Scientist: The target is a fimbrial protein from Pseudomonas: MKTILSSALFSVGVMTAGIASASDGTVNFVGSVIGESCNIDISQGQAVNGTGPNGLVTLPTLGISALPGEGSKAGSTSFLLLLSDCMPGATVRPFFESSNVNPSSGYLLNTVSTTNGGSSGVELEILNVDNESIDLRTNPESVNFFRDITDSGSTVFEYYVQYSAGANPTSGAVSSALTYTLQYR

The starting minibinder is: MKTVEELAKEYGVEINPNMTPKQIYILYAYLLQRFLETTDDPKERKDIRAQIKKAAKEVKKLKKEEQ

Co-folded model of the target and the binder:
Amino acid sequence: MKTILSSALFSVGVMTAGIASASDGTVNFVGSVIGESCNIDISQGQAVNGTGPNGLVTLPTLGISALPGEGSKAGSTSFLLLLSDCMPGATVRPFFESSNVNPSSGYLLNTVSTTNGGSSGVELEILNVDNESIDLRTNPESVNFFRDITDSGSTVFEYYVQYSAGANPTSGAVSSALTYTLQYR
Amino acid sequence: MKTVEELAKEYGVEINPNMTPKQIYILYAYLLQRFLETTDDPKERKDIRAQIKKAAKEVKKLKKEEQ
Repeated sequence: MKTILSSALFSVGVMTAGIASASDGTVNFVGSVIGESCNIDISQGQAVNGTGPNGLVTLPTLGISALPGEGSKAGSTSFLLLLSDCMPGATVRPFFESSNVNPSSGYLLNTVSTTNGGSSGVELEILNVDNESIDLRTNPESVNFFRDITDSGSTVFEYYVQYSAGANPTSGAVSSALTYTLQYR
Repeated sequence: MKTVEELAKEYGVEINPNMTPKQIYILYAYLLQRFLETTDDPKERKDIRAQIKKAAKEVKKLKKEEQ
């Protein structure tokens, strides 16, 4: 019966929950930097200009009536990135790092000014093989997929580029650039 | 092993007569990759991967000849 009076000590311990004055939480940063081992060659789907890590993709010349207003799309053109001499077993994707991305749309801006004969209200959209738009601000893995490097030491990415119009598109030249680095996982 | 012409026909891809040999080998590597993705037999898969590697080597060779 003497051990029952020890029950009073149990109630003292329960009421000692501390006052938290620590920080609200912790953010951990982890990453990796590895040696690059891939060779890169670019090809426009059926018509190829340029080789190596830099290439030219030529979109069709279209009449402005193909882009009648905001949200209209036209001129879809495929291009290929061949990665070769990669380390087998690596998992890789192109990570797009262009400085000329429209922060409102995630599309590539036309770099030809209207003063130099450039179109206004026309941008370039990048799409995956399923015709899903790739937001170039964020490069979501859900649409810009990683691929595994097999024993071939190679993989090929297919993308599409197309014109995308805003509210008041005008005729003129369109030129832009898509820059990338290889992201490994 | 299927040729680039056979794979292109199978996948509905047109081979443009203006394509250079290097461009054709890049396309061939891509079409072989698509073929690999639908092939289950381990022996055939190994042969396809070897052909992709060979196509990539031809691209590298042709790139050197341009220099």

Colleague: All structures and binding outcomes here come from computation rather than experiment.

Scientist: What happens with Val59 to Asn, in the binder's third helix? The valine rests against the target's Asp41 and Leu82.

Colleague: That design is predicted to bind far worse, with no reliable placement on the target. Asparagine is similar in size but polar, so it probably makes a poor partner for the hydrocarbon side chain of Leu82. Valine stays.

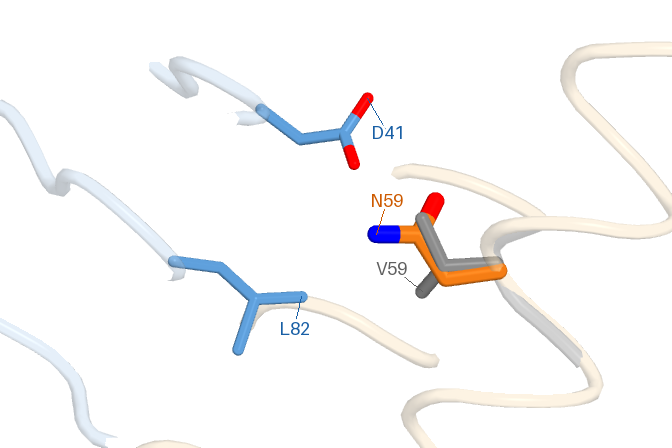
Val59 to Asn, overlaid on the earlier pose near target Asp41 and Leu82, with the old side chain gray, the new one orange and target residues blue. Here and below, any dashes link polar atoms that lie close in one sampled model; only those that persist from model to model count as bonds in the text.

Scientist: And Arg49 to Asn, in the same helix? The arginine lies against the target's Thr150 and forms a salt bridge with its Asp151.

Colleague: This one is predicted to bind better and becomes the best design so far. Asn49 gives up the salt bridge but hydrogen-bonds to the target's Thr150 and Ser152 backbone, while touching Asp151 and Ser152. A short amide seems to suit this polar stretch better than a long, flexible charge. The binder's Leu36 also picks up Thr150, and its Gln23 bonds to the target's Gly52 backbone.

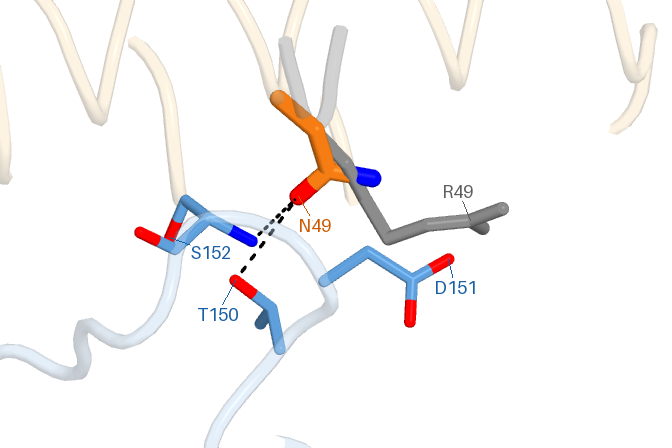
Arg49 to Asn beside target Thr150, Asp151 and Ser152.

Scientist: What about Leu36 to Ala, in the second helix, where the leucine now meets the target's Thr150?

Colleague: Predicted binding is about the same. Alanine makes no lasting contact, the binder's Asn49 loses its bond to Thr150 and its contact with Asp151, and the Gln23 bond goes too. Those contacts alone therefore may not explain the previous gain. Leucine is kept.

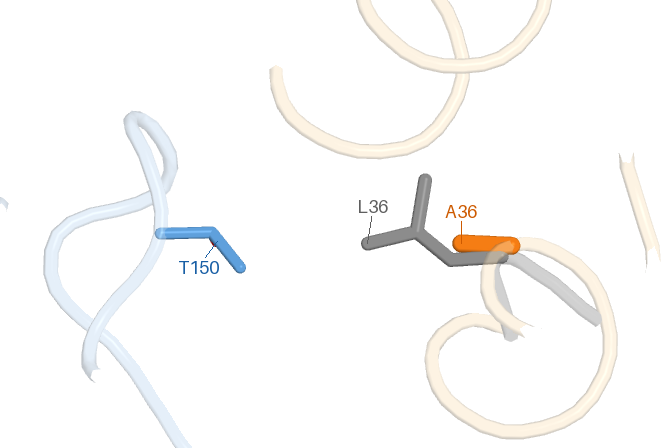
Leu36 to Ala near target Thr150.

Scientist: Ile26, also in the second helix, sits against the target's Ser43, Leu80 and Leu82. How does Ile26 to Phe fare?

Colleague: It is predicted to bind far worse. The ring keeps those partners and adds the target's Asp41 and Ile42, but the binder shifts, and its Gln33 trades a hydrogen bond with the target's Thr155 for one with the Ser154 backbone. The ring may be too bulky to let the helix seat as before, despite touching more residues. Isoleucine remains.

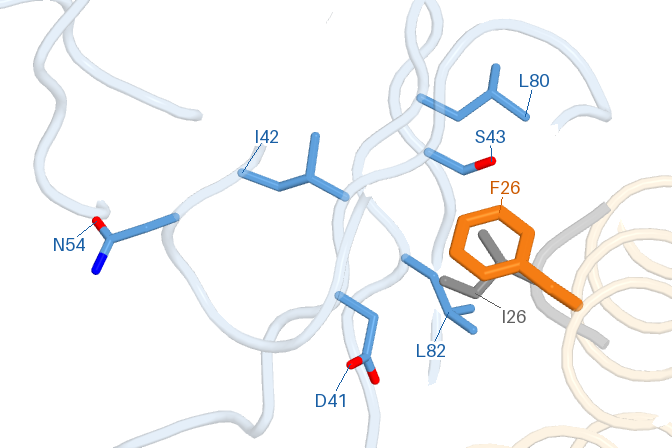
Ile26 to Phe among target Asp41, Ile42, Ser43, Leu80 and Leu82.

Scientist: Take Gln33 to Asn, further along that helix. The glutamine touches the target's Thr155 and Val156, hydrogen-bonding to Thr155 and the Val156 backbone.

Colleague: The design is predicted to bind far worse and has no convincing pose, so glutamine stays. Asparagine carries the same amide on a chain one carbon shorter. Hydrogen bonds depend on distance and angle, so this site probably needs glutamine's particular reach.

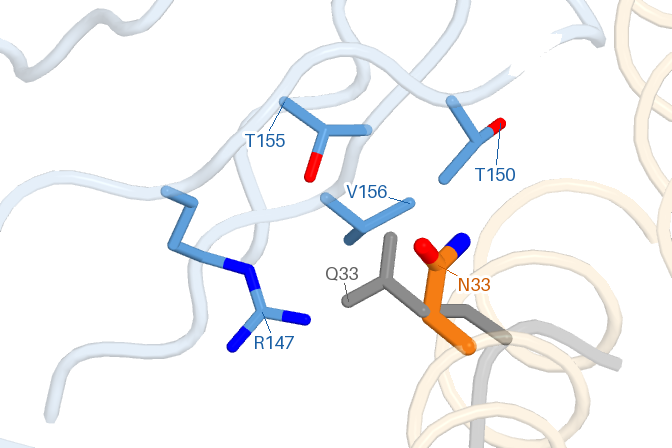
Gln33 to Asn near target Thr155 and Val156.

Scientist: The binder's Leu27, in the same helix, only grazes the target's Gln46 and Leu80. What does Leu27 to Met do?

Colleague: It leaves predicted binding essentially unchanged, and is not carried forward. Methionine settles against the target's Gly45 and Leu80, while the binder's Val13 loses the target's Gln46 and Gln23 loses its backbone bond. Either helix-friendly, nonpolar side chain appears adequate here.

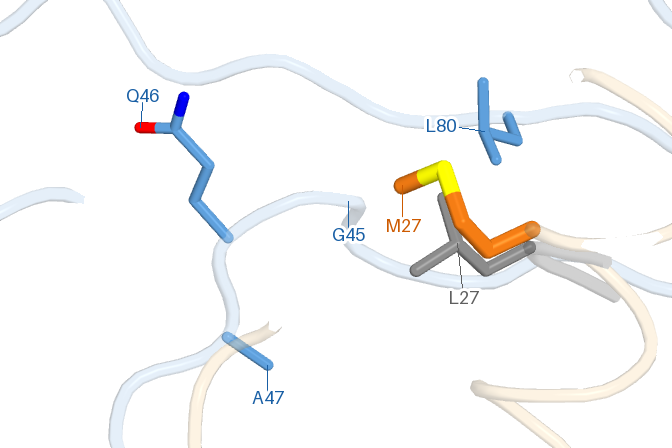
Leu27 to Met near target Gly45, Gln46 and Leu80.

Scientist: And Leu27 to Pro, replacing that same lightly touching leucine?

Colleague: That is predicted to bind worse, so leucine stays. Proline just brushes the target's Leu80, and the pose shifts, with the binder's Lys22 leaving the target's Asn54 and its Lys63 switching hydrogen-bond partners. Unlike leucine and methionine, proline lacks the backbone hydrogen a helix uses, so it may distort this one.

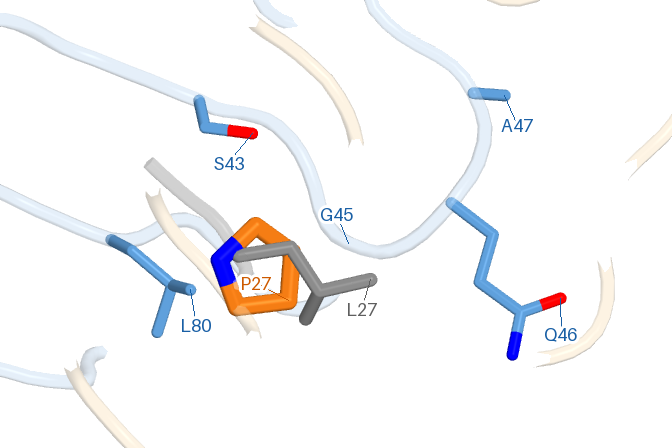
Leu27 to Pro near target Gly45, Gln46 and Leu80.

Scientist: How about Met19 to Asn, in the loop before the second helix? The methionine has only slight contact with the target's Gly50.

Colleague: No real difference in binding is predicted, and methionine is retained. Asparagine has equally slight contact with the target's Ala47, so the position seems peripheral. The binder's Gln23 again loses its bond to the target's Gly52 without apparent cost, suggesting that bond matters little.

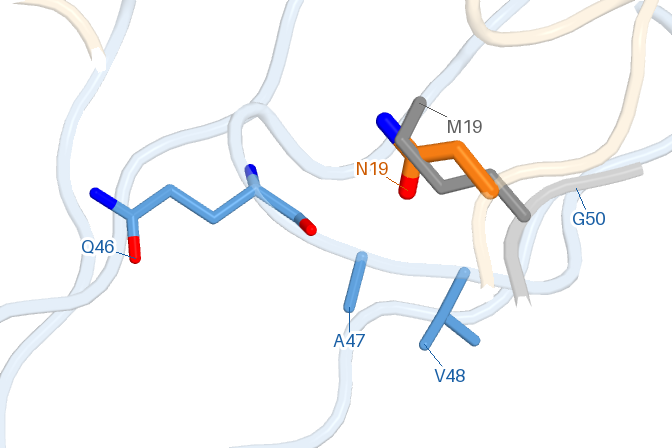
Met19 to Asn near target Ala47 and Gly50.

Scientist: Ala56, in the binder's third helix, skims the target's Leu82, Ser84 and Ser154. What comes of Ala56 to Ile?

Colleague: Binding is predicted to be worse. Isoleucine does press against Leu82 and Ser84, but contacts elsewhere disappear, including the binder's Asn49 resting on the target's Ser152 and its Lys22 on the target's Asn54. The branched side chain may wedge the surfaces apart. Alanine stays.

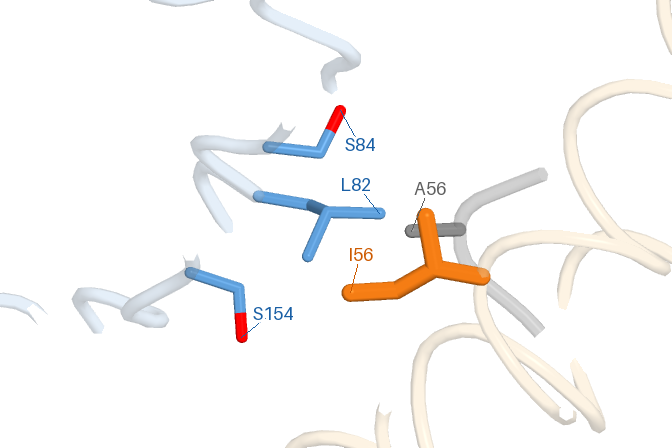
Ala56 to Ile beside target Leu82, Ser84 and Ser154.

Scientist: What about Ile52 to Glu, a turn earlier, where isoleucine leans on the target's Ser152?

Colleague: The design is predicted to bind worse and is set aside. Glutamate finds no stable partner, and the binder adopts a different pose. Losing nonpolar surface could be responsible, as could bringing a negative charge toward the loop holding the target's Asp151.

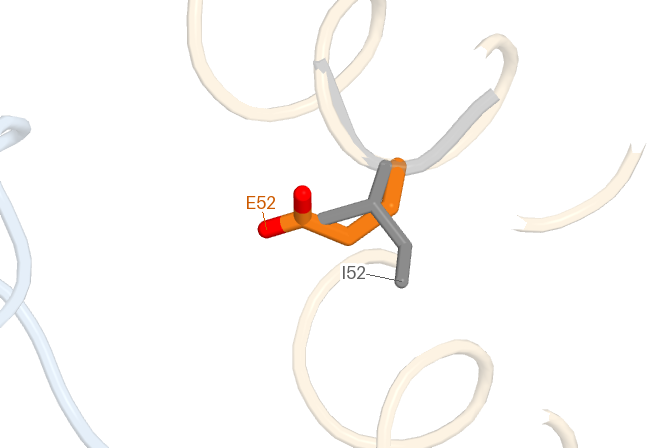
Ile52 to Glu, with the old binder overlaid on the new pose and no target residue near enough to show.

Scientist: Consider Asn49 to Pro. The binder's asparagine touches the target's Asp151 and Ser152, and bonds to Thr150 and the Ser152 backbone.

Colleague: Here the prediction is for worse binding, so asparagine stays. Proline keeps only a contact with Ser152, and the binder's Leu36 comes away from Thr150. Its ring cannot supply those hydrogen bonds and may strain the helix. Taken with arginine, this suggests the site prefers a side chain that is both compact and polar.

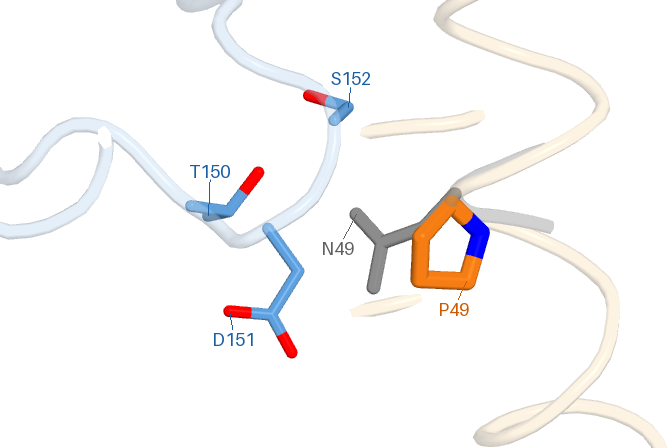
Asn49 to Pro beside target Thr150, Asp151 and Ser152.

Scientist: The binder's Asn18, in the loop, hardly reaches the target's Thr51. What does Asn18 to Tyr give?

Colleague: Predicted binding holds about level. Tyrosine makes the same glancing contact, so its ring probably has little to lie against. The change is not kept.

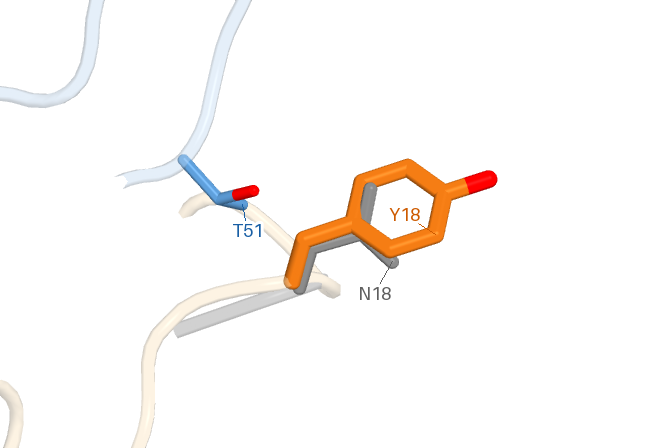
Asn18 to Tyr near target Thr51.

Scientist: And Gln23 to Trp, early in the second helix? That glutamine hydrogen-bonds to the backbone of the target's Gly52.

Colleague: It is predicted to bind better, making it the best design so far. Tryptophan lies against the target's Ser43 and Gln44, and the pose shifts so that the binder's Leu27 rests on the target's Leu80, although Val13 and Lys22 of the binder lose contacts. A broad ring covering this loop plausibly offers more than a bond that kept coming and going.

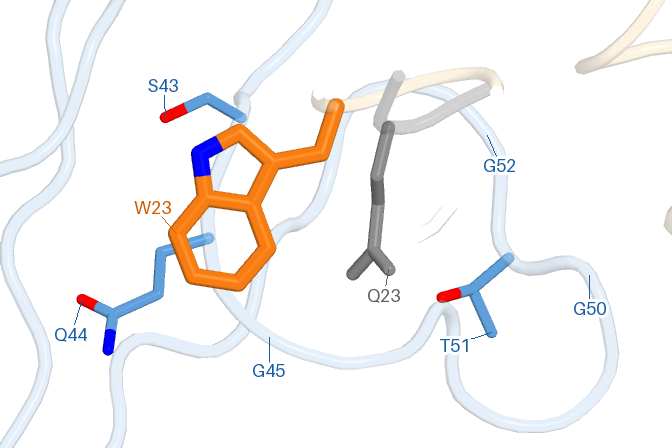
Gln23 to Trp near target Ser43, Gln44 and Gly52.

Scientist: Next door, the binder's Lys22 now only brushes the target's Ile42. How does Lys22 to Ala do?

Colleague: It is predicted to bind about as well, and lysine stays. Alanine has no consistent contact. The binder's Lys60 gains the target's Asn39, while its Lys63 loses a bond to the target's Ile40 backbone. Lys22 seems to contribute little in this pose.

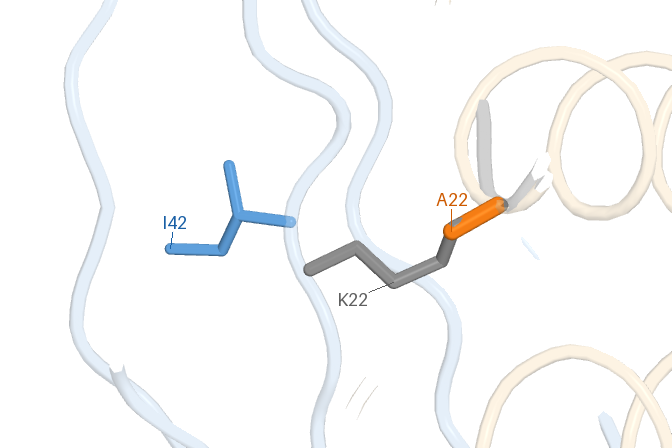
Lys22 to Ala near target Ile42.

Scientist: What about Gln33 to Tyr? The binder's glutamine still bonds to the target's Thr155 and Val156 backbone, and rests on Val156.

Colleague: Far worse binding is predicted, without a dependable pose. Tyrosine can hydrogen-bond, but from the tip of a large, rigid ring. With both a shorter and a bulkier replacement faring badly, the site appears to need glutamine's geometry, and it is kept.

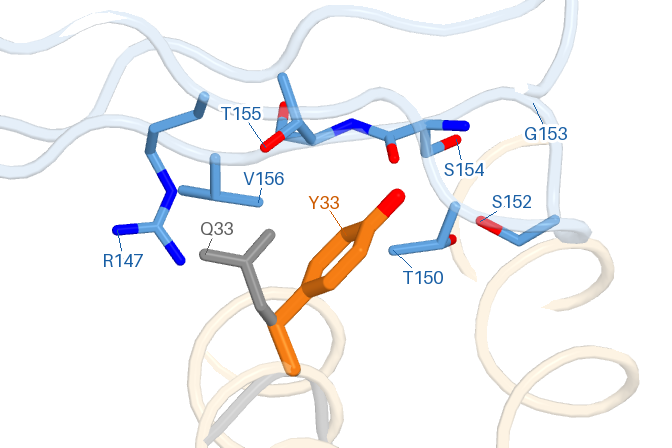
Gln33 to Tyr, overlaid on the earlier pose near target Ser154, Thr155 and Val156.

Scientist: Ala29, in the binder's second helix, lightly touches the target's Leu82 and Val156. What happens with Ala29 to Phe?

Colleague: That design is predicted to bind far worse, and no clear binding arrangement emerges. The neighbors are hydrophobic, but there is probably no room for a ring between them and the helix. It is dropped.

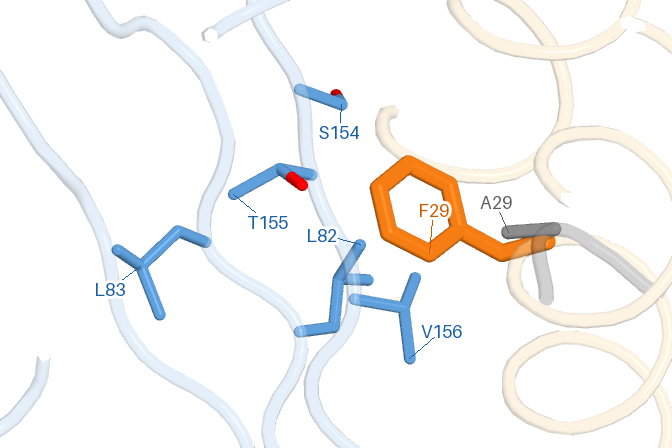
Ala29 to Phe, overlaid on the earlier pose near target Leu82 and Val156.

Scientist: And Ala29 to Leu, facing those same two target residues?

Colleague: It too is predicted to bind far worse, again without a trustworthy pose, so alanine stays. Even a smaller, more flexible group than phenylalanine's seems too much. Alanine's light contact may reflect a close approach of the helix rather than an empty pocket.

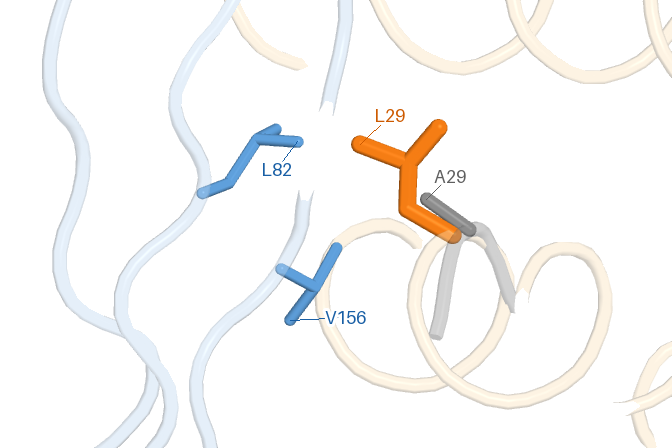
Ala29 to Leu, overlaid on the earlier pose beside target Leu82 and Val156.

Scientist: How about Lys63 to Asn, late in the third helix? The lysine forms a salt bridge with the target's Asp41 and bonds to its Ile40 backbone.

Colleague: This design is predicted to bind better, and the change is kept. Asn63 hydrogen-bonds to the target's Asp41 and Gly50 backbone, and nestles against Ala47, Gly50 and Thr51. The binder's Glu66 and Lys22 also gain bonds to the target backbone, at Ala47 and Gly45 respectively. The shorter side chain probably lets the end of the helix meet this loop closely.

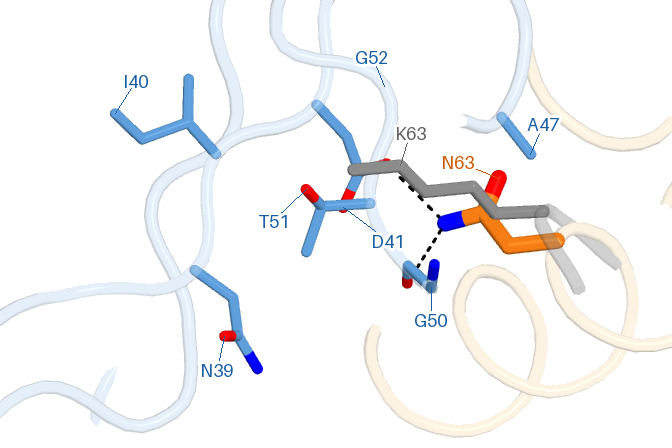
Lys63 to Asn among target Asp41, Ala47, Gly50 and Thr51.

Scientist: Which design comes out best overall?

Colleague: The one combining Arg49 to Asn, Gln23 to Trp and Lys63 to Asn. It is predicted to bind far better than the starting design, with a confidently modelled interface. Its sequence is: MKTVEELAKEYGVEINPNMTPKWIYILYAYLLQRFLETTDDPKERKDINAQIKKAAKEVKKLNKEEQ

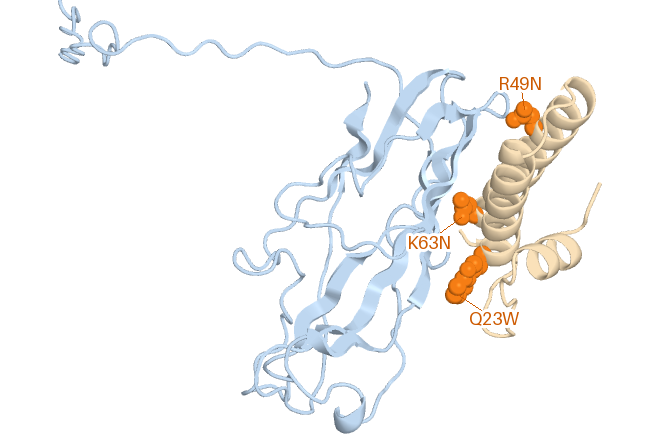
The final complex, with the target pale blue, the binder pale orange and side chains that differ from the start as orange spheres.

Scientist: So what does this target want from a binder?

Colleague: The predictions favor a close, nonpolar fit over the target's Leu80, Leu82 and Val156. On the binder, that means moderately sized Ile26 and Val59, with small alanines at 29 and 56. They also favor Gln33 for bonding to the target's Thr155 and Val156 backbone, and nonpolar Ile52 against its Ser152.

At the target's loops, they favor short amides at binder positions 49 and 63 over the original salt bridges, and a broad aromatic ring at 23. The binder's Tyr30, Glu37 and Lys60 also pair with the target's Glu158, Arg147 and Asp85 respectively, but were never varied, so their importance is unknown. Binder positions 18, 19, 22 and 36 appear tolerant of the changes tried.

The predictions argue against extra bulk at binder positions 26, 29 and 56, a polar residue at 59, a negative charge at 52, a shorter or bulkier substitute for Gln33, and proline in the contacting helices.